User: How can a small protein grip a site that mixes greasy side chains, charges of both signs and exposed loop backbone? The target is 2-succinyl-6-hydroxy-2,4-cyclohexadiene-1-carboxylate synthase from Actinomycetes, and the design is a 65-residue minibinder.

Target: MSVAGPEDRVLPTPALAGHGSGVQLLDYDAVPGRSGAGGAPGSMLLLHGFGGDKTQLRPIGDALCPPGSVAVHPSLRAHGDSHQPAWGYSVLDFSADLHRVADILPDEVHLVGYSYGGLVAAVSAVTWGASRVRSLVVIDQSFDAHPALHEADEWAEGSLLRWTYDFGHLPDLLERLGVPVLVLAGADSRNILPDERERLAARGGTLRLETIRGSHADCYRNTAEITAAMRDFYQNGFPGIPGREIAEEGEVA

Starting binder: MTMSKEELIEKAKKVLKKHPDDDDLKDVLFQLEDMNENMLEFIEIYPHAFDDPGIIAYLEKKMKE

Co-folded model of the target and the binder:
């Protein structure tokens, strides 16, 4: 059975003009940082989940993006007012769109992603590299091939790409690159299951796992709990990573 | 089924000969030819993350037109 063709999928129609010439086609907000102490140590790129849009993680960016930095909130392809091409819905296609948004970011960024946006963020961290991605926060997204059936059924309808591929090697790739990772798992999540949470917690490397209240569908709304965990991560979760320490002080702004 | 990067590039080029104004396919071809080392390593581990069933169906349709 082949994957349903692009014309069989119903996603939000973007308001932006067409695409195909390398032109940036994602709608986004770039929000100057206004956080207090203990936020991210620089600019942030925050990715919503399937069916969401650029507004979904706005409270997290507002709470954590420091003055002098920018929090960038795109709508992914086929979401909100972003382009909706007839094909190109692999995780690499989503990551490529974001690489074009990166032209408005400083050289180093902190990625935050919820659900599928977390998978896209993790792939971006691996493909962009640790010199570009200083940290990764994943909110309730499994790396295994079999997310919770209930939540997967709601998301996976019309998309085979996520279910065809097991991304279980992503934690190993991120650790090899030295990217600090915080995984926030909903206590009642059917996406990231308890046995995966146990495996991630047991890794003993640059990846940390914390449990937050809620299910897959609503845990991202626990802004105070999420930002408290993220503040601790930003202050205490960055081990000495080769390459990150060689940046010139005059180049860091 | 896995289609290598080189096989996809070759198929895309054949389609572009028949449909030289397909800007979406030109952009895909440019991205394929401009991949960095991290992306090439990622594709070696996850070859299906590159093999979008939608683009394969699109290329097959366009070759028949």
């Amino acid at each position: 059975m082949s994957v349903a063709g692009p014309e069989d999928r119903v996603l939000p129609t973007p308001a932006l003009a067409g695409h195909g010439s390398g032109v940036q086609l994602l709608d986004y907000d770039a929000v100057p940082g206004r956080s207090g102490a203990g936020g991210a140590p620089g600019s942030m790129l925050l990715l919503h989940g399937f069916g969401g849009d650029k507004t979904q993680l706005r409270p997290i960016g507002d709470a954590l993006c420091p003055p002098g930095s920018v929090a960038v909130h795109p709508s992914l392809r086929a979401h909100g007012d972003s382009h909706q091409p007839a094909w190109g819905y692999s995780v690499l296609d989503f990551s490529a769109d974001l690489h074009r948004v990166a032209d408005i970011l400083p050289d180093e960024v902190h990625l935050v992603g919820y659900s599928y946006g977390g998978l896209v963020a993790a792939v971006s961290a691996v493909t962009w590299g640790a010199s570009r991605v200083r940290s990764l926060v994943v909110i309730d997204q499994s790396f295994d091939a079999h997310p919770a059936l209930h939540e997967a059924d709601e998301w996976a309808e019309g998309s085979l790409l996520r279910w065809t591929y097991d991304f279980g090697h992503l934690p190993d790739l991120l650790e090899r690159l030295g990217v600090p990772v915080l995984v926030l798992a909903g206590a009642d999540s059917r996406n990231i299951l308890p046995d995966e949470r146990e495996r991630l917690a047991a890794r003993g490397g640059t990846l940390r796992l914390e449990t937050i209240r809620g299910s897959h569908a609503d845990c991202y709304r626990n802004t105070a709990e999420i930002t408290a965990a993220m503040r601790d991560f930003y202050q205490n979760g960055f081990p000495g990573i080769p390459g990150r320490e060689i940046a010139e002080e005059g180049e860091v702004a | 089924m896995t289609m290598s990067k080189e096989e996809l590039i070759e198929k895309a080029k054949k389609v572009l000969k028949k449909h030289p104004d397909d800007d979406d396919l030109k952009d895909v071809l440019f991205q394929l030819e401009d991949m960095n080392e991290n992306m090439l390593e990622f594709i070696e581990i996850y070859p299906h993350a590159f093999d979008d069933p939608g683009i394969i169906a699109y290329l097959e349709k366009k070759m028949k037109e």

Model: It has to cover nonpolar surface while finding partners for the polar groups it buries. All structures and binding outcomes here are computed predictions, not measurements.

Initially, binder F42 lies among target L92, V123, V126, T127, F167 and L170, while binder V28, I55 and Y58 meet target W87. Each step mutates the parent sequence, meaning the best binder so far.

User: What does Q31→M/I43→E/P53→E do?

Model: It ranks worse and is dropped. In the parent sequence, Q31 on helix 2 grazes target R100, I43 on helix 3 rests against target L92, and P53 on helix 4 has no lasting partner. The variant cannot be placed reliably. A carboxylate beside leucine may be costly, but this step does not isolate it.

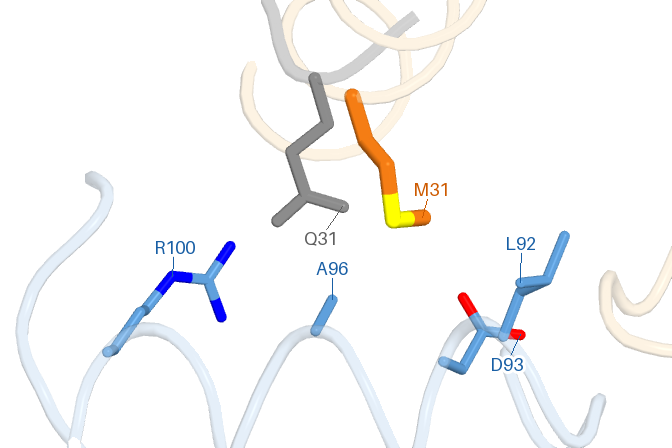
Q31→M overlaid on the earlier pose, with the old side chain gray, the new one orange and target L92, D93, A96 and R100 blue. These views use one predicted model apiece and draw its polar contacts as dashes; a bond that most other predictions lack is treated as absent in the text.

User: And D27→Y, on helix 2?

Model: It scores about level, so the parent sequence stays. The aspartate only brushes target H19, whereas tyrosine hydrogen-bonds to the backbone of target A96 in a shifted pose. A new hydrogen bond need not bring a net gain.

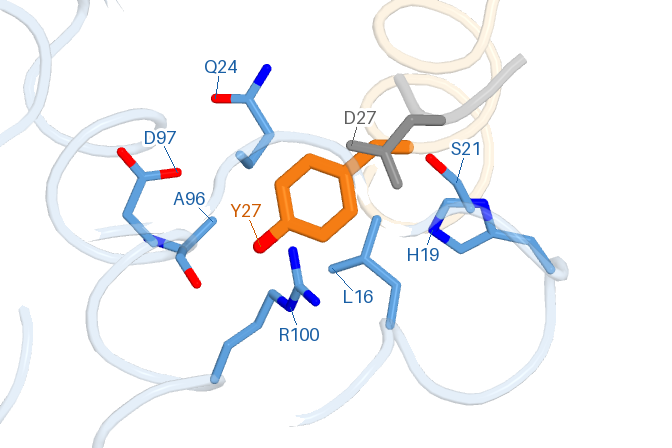
D27→Y with target H19, A96, D97 and R100.

User: What about Q31→K?

Model: Predicted affinity rises, and this becomes the parent sequence. Where glutamine hardly reaches target R100, lysine forms a salt bridge with target D93 and lies against A96. That pairing plausibly outweighs the nearby positive charge of target R77. The pose also shifts: binder F30, F42 and H48 gain contacts with target R100, L173 and F167 respectively, while binder D52 lets go of target G88 and Y89.

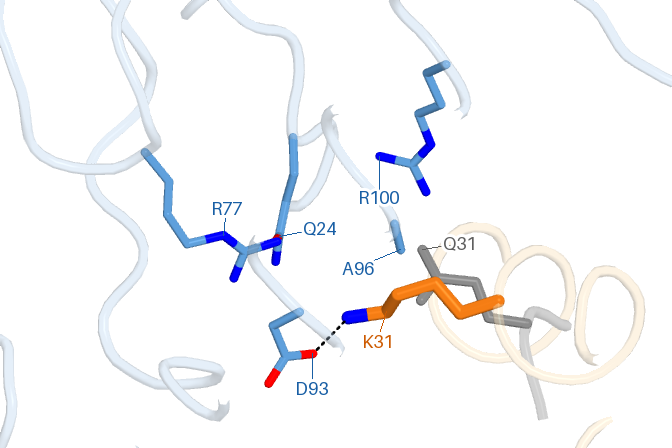
Q31→K with target R77, D93, A96 and R100.

User: How does D23→N, on helix 2, fare?

Model: It is disfavored by the calculation. The aspartate skims target S21, G22 and V23, while asparagine finds no stable partner. The pose moves and binder H48 loses target F167, so the cost may be indirect.

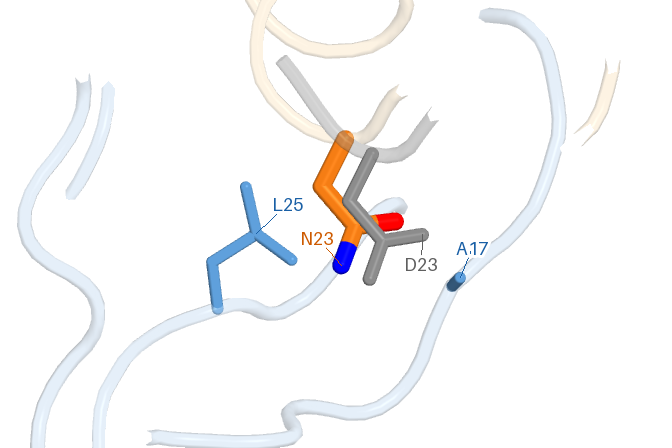
D23→N with target A17 and L25, the old binder overlaid on the new pose.

User: What happens with F30→H/D34→V/N36→I?

Model: The variant scores far below the parent sequence and has no dependable pose. Beforehand, F30 on helix 2 leans on target R100, D34 on that helix hydrogen-bonds to target H99, and binder loop residue N36 bonds to the backbone of target T127. Valine and isoleucine side chains cannot make those bonds, which may contribute.

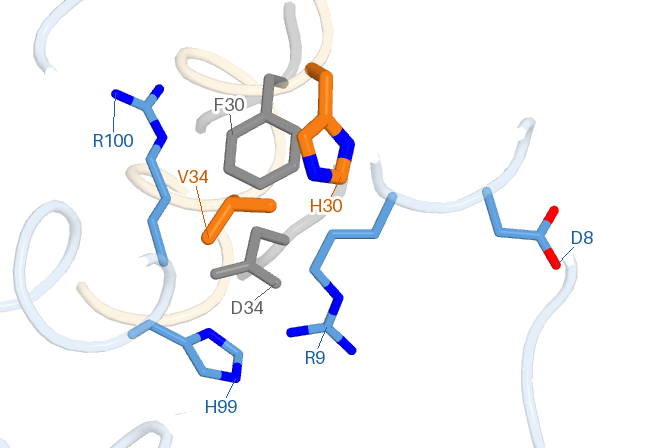
F30→H/D34→V overlaid on the earlier pose, with target D8, R9, H99 and R100.

User: And D23→M?

Model: Predicted affinity falls sharply. The binder no longer settles into a credible position, and losing the aspartate's faint contacts with target S21, G22 and V23 does not explain so large a drop.

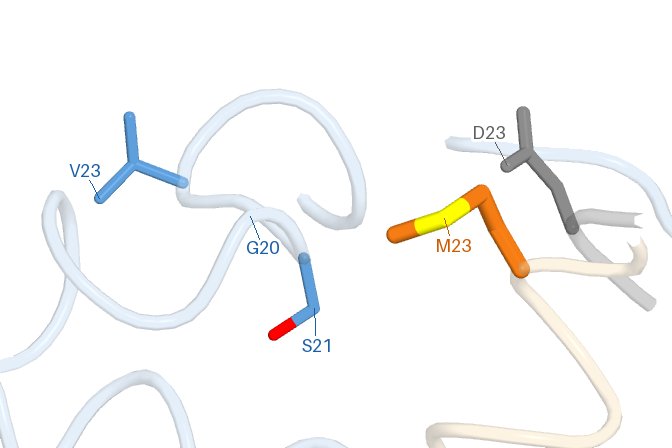
D23→M with target G20, S21 and V23.

User: What comes of F30→L/E41→R/D51→N?

Model: It ranks far worse, with its placement uncertain. In the parent sequence, F30 meets target R100, E41 on helix 3 forms a salt bridge with target R176, and loop residue D51 grazes target S90. Arginine could turn that bridge into repulsion, although the blame cannot be divided among the mutations.

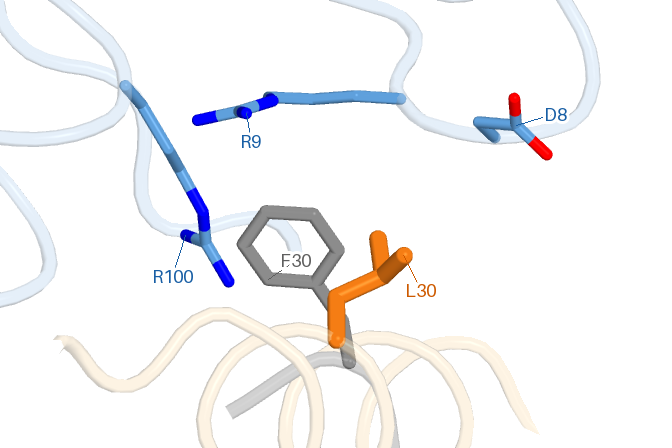
F30→L overlaid on the earlier pose, with target D8, R9 and R100.

User: How about D27→S/F30→L/F50→N?

Model: This one is inferior by the score and cannot be positioned with confidence. The parent sequence holds target R100 through a salt bridge from D27 and the ring of F30, while its loop residue F50 covers target L92. Removing the charge and both rings probably weakens these contacts.

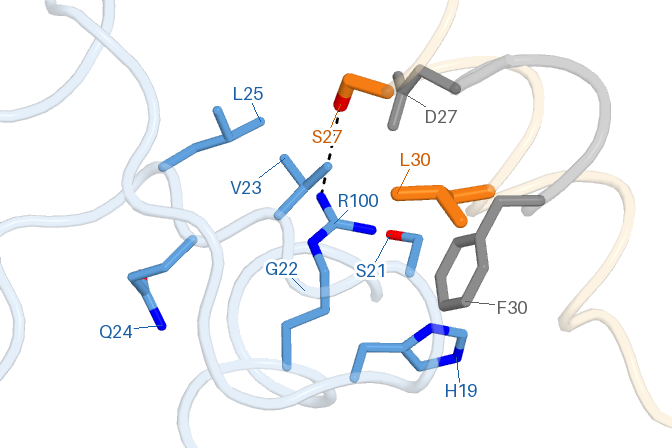
D27→S/F30→L with target S21, V23, L25 and R100.

User: And F30→M/D34→K/N38→Q?

Model: The calculation strongly disfavors it, and no trustworthy pose emerges. The mutations alter the binder's partners for target R100 and H99, along with N38 on helix 3, which sits against target T127. Reversing the charge beside H99 is one possible cause among several.

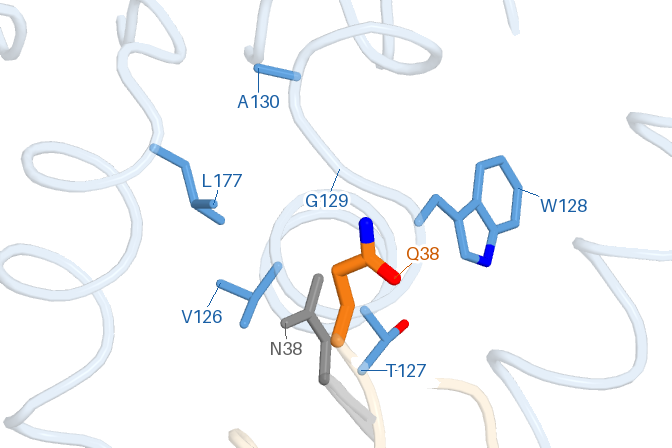
N38→Q with target V126, T127 and W128.

User: What does V15→A/D23→M/I55→A do?

Model: It ranks far better and becomes the parent sequence, with K31 retained. Binder position 15, on helix 1, has no persistent target contact before or after, and position 55, on helix 4, touches target W87 as either residue. Methionine replaces the aspartate's glancing contacts by nestling against target L25 and H83, a setting suited to a flexible nonpolar chain.

Binder D24 gains contact with target P85 and a hydrogen bond to the A86 backbone, and binder K31 now also lies against target D93. Binder A49 loses its bond to target S90, and binder F50 leaves target L92. Since D23→M alone scores far lower, the gain appears to need one or both alanines, for reasons the contacts do not reveal.

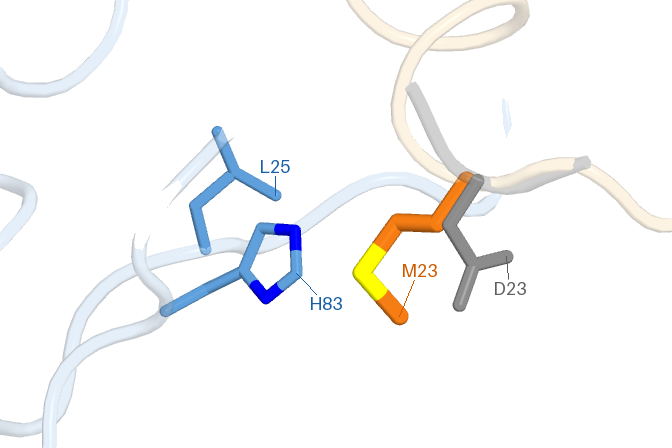
D23→M with target L25 and H83, the old binder overlaid on the new pose.

User: What about D24→I, on helix 2?

Model: Predicted affinity falls steeply. The aspartate touches target P85 and hydrogen-bonds to target H83 and the A86 backbone. Isoleucine's side chain cannot accept hydrogen bonds, which may be why the variant lacks a well-defined pose.

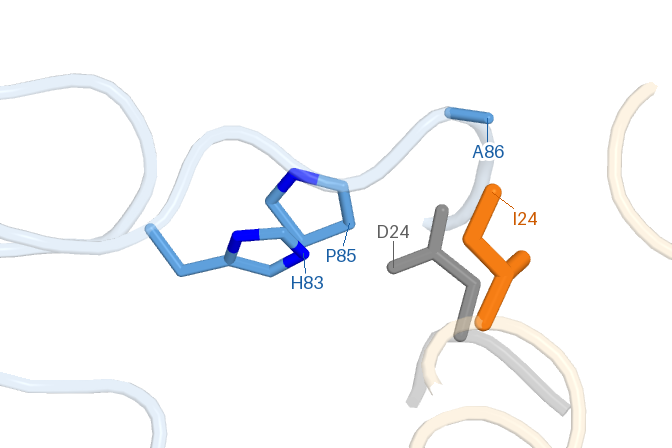
D24→I overlaid on the earlier pose, with target H83, P85 and A86.

User: And K31→E?

Model: It scores far below the parent sequence, with no reliable placement. Lysine pairs with target D93, which glutamate would be expected to repel. Together with the gain from Q31→K, this suggests that D93 matters more here than nearby target R77.

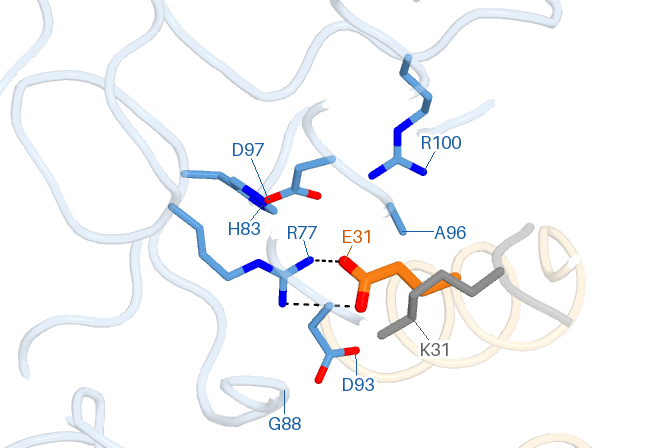
K31→E with target R77, D93, A96 and D97.

User: How does I43→T fare?

Model: It is markedly inferior by the score. Isoleucine covers target L92, which the smaller, more polar threonine scarcely reaches. Binder F42 also loses target V126 and L173, and binder Y46 loses target D166. New contacts from binder A49 to target V91, and from binder F50 to target L92 and D93, apparently fail to make up for the looser packing.

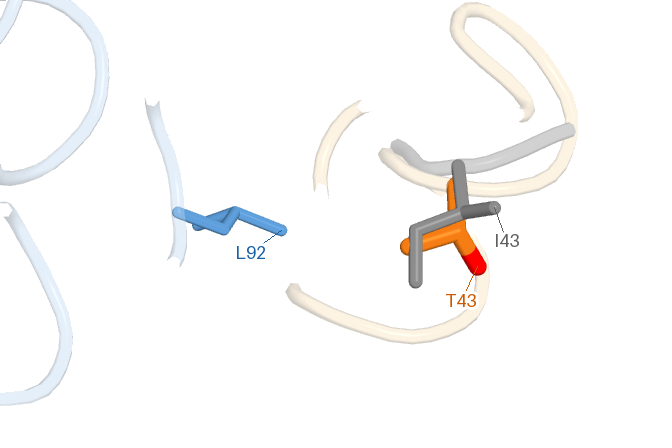
I43→T with target L92.

User: What happens with G54→Y, on helix 4?

Model: It ranks far worse. Glycine lies just within reach of target W87, so a bulky ring may crowd that spot, though the variant's pose is too uncertain to tell.

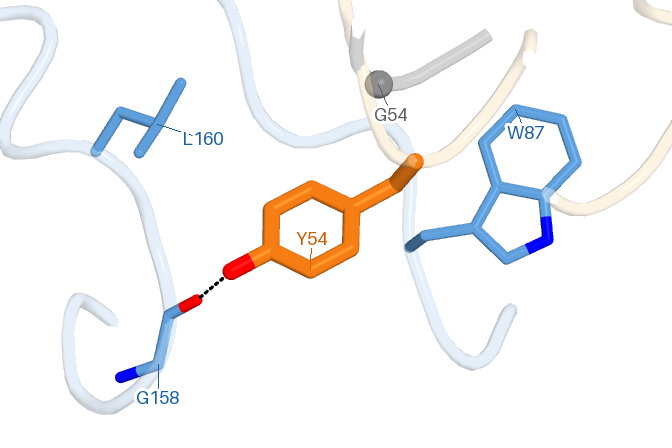
G54→Y with target W87, G158 and L160.

User: And N36→L?

Model: It is heavily disfavored by the calculation. In this parent sequence the asparagine only brushes target T127, whereas leucine presses against target H99 and W128. However, binder D34 loses its hydrogen bond to H99, and binder D27 loses target L25. The added nonpolar contact seems to displace more useful interactions.

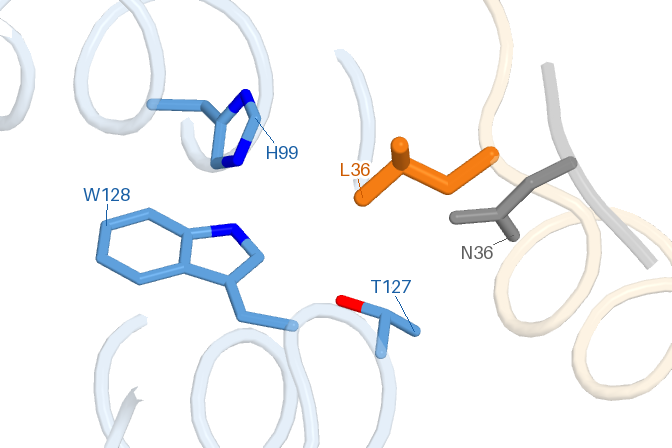
N36→L with target H99, T127 and W128.

User: Which design is best overall?

Model: The one carrying V15→A/D23→M/Q31→K/I55→A. It ranks far better than the start, and its interface is predicted with confidence.

Final binder: MTMSKEELIEKAKKALKKHPDDMDLKDVLFKLEDMNENMLEFIEIYPHAFDDPGAIAYLEKKMKE

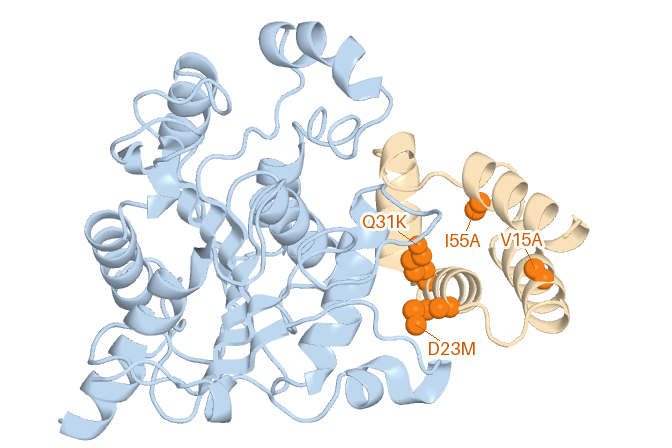
The final complex, with the target pale blue, the binder pale orange and side chains that differ from the start as orange spheres.

User: What does this target want from a binder?

Model: The predictions favor a nonpolar center, with aromatic binder F42 in the patch around target V123 and F167, and a hydrophobic side chain like I43 over target L92. Binder Y46 and H48 hydrogen-bond to the backbone of the target's 166–169 stretch, while binder V28, F50, A55 and Y58 surround target W87.

Along helix 2, they favor matched polar groups: binder D24 for target H83 and A86, and positive K31 for target D93. Binder D27 pairs with target R77 and R100, binder F30 covers R100, and binder D34 bonds to target H99, though their individual value is less certain. Binder M23 is favored only in the company of A15 and A55.

The predictions argue against a nonpolar replacement at binder position 24, an acid at 31, leucine at 36, a small polar residue at 43 and bulk at 54.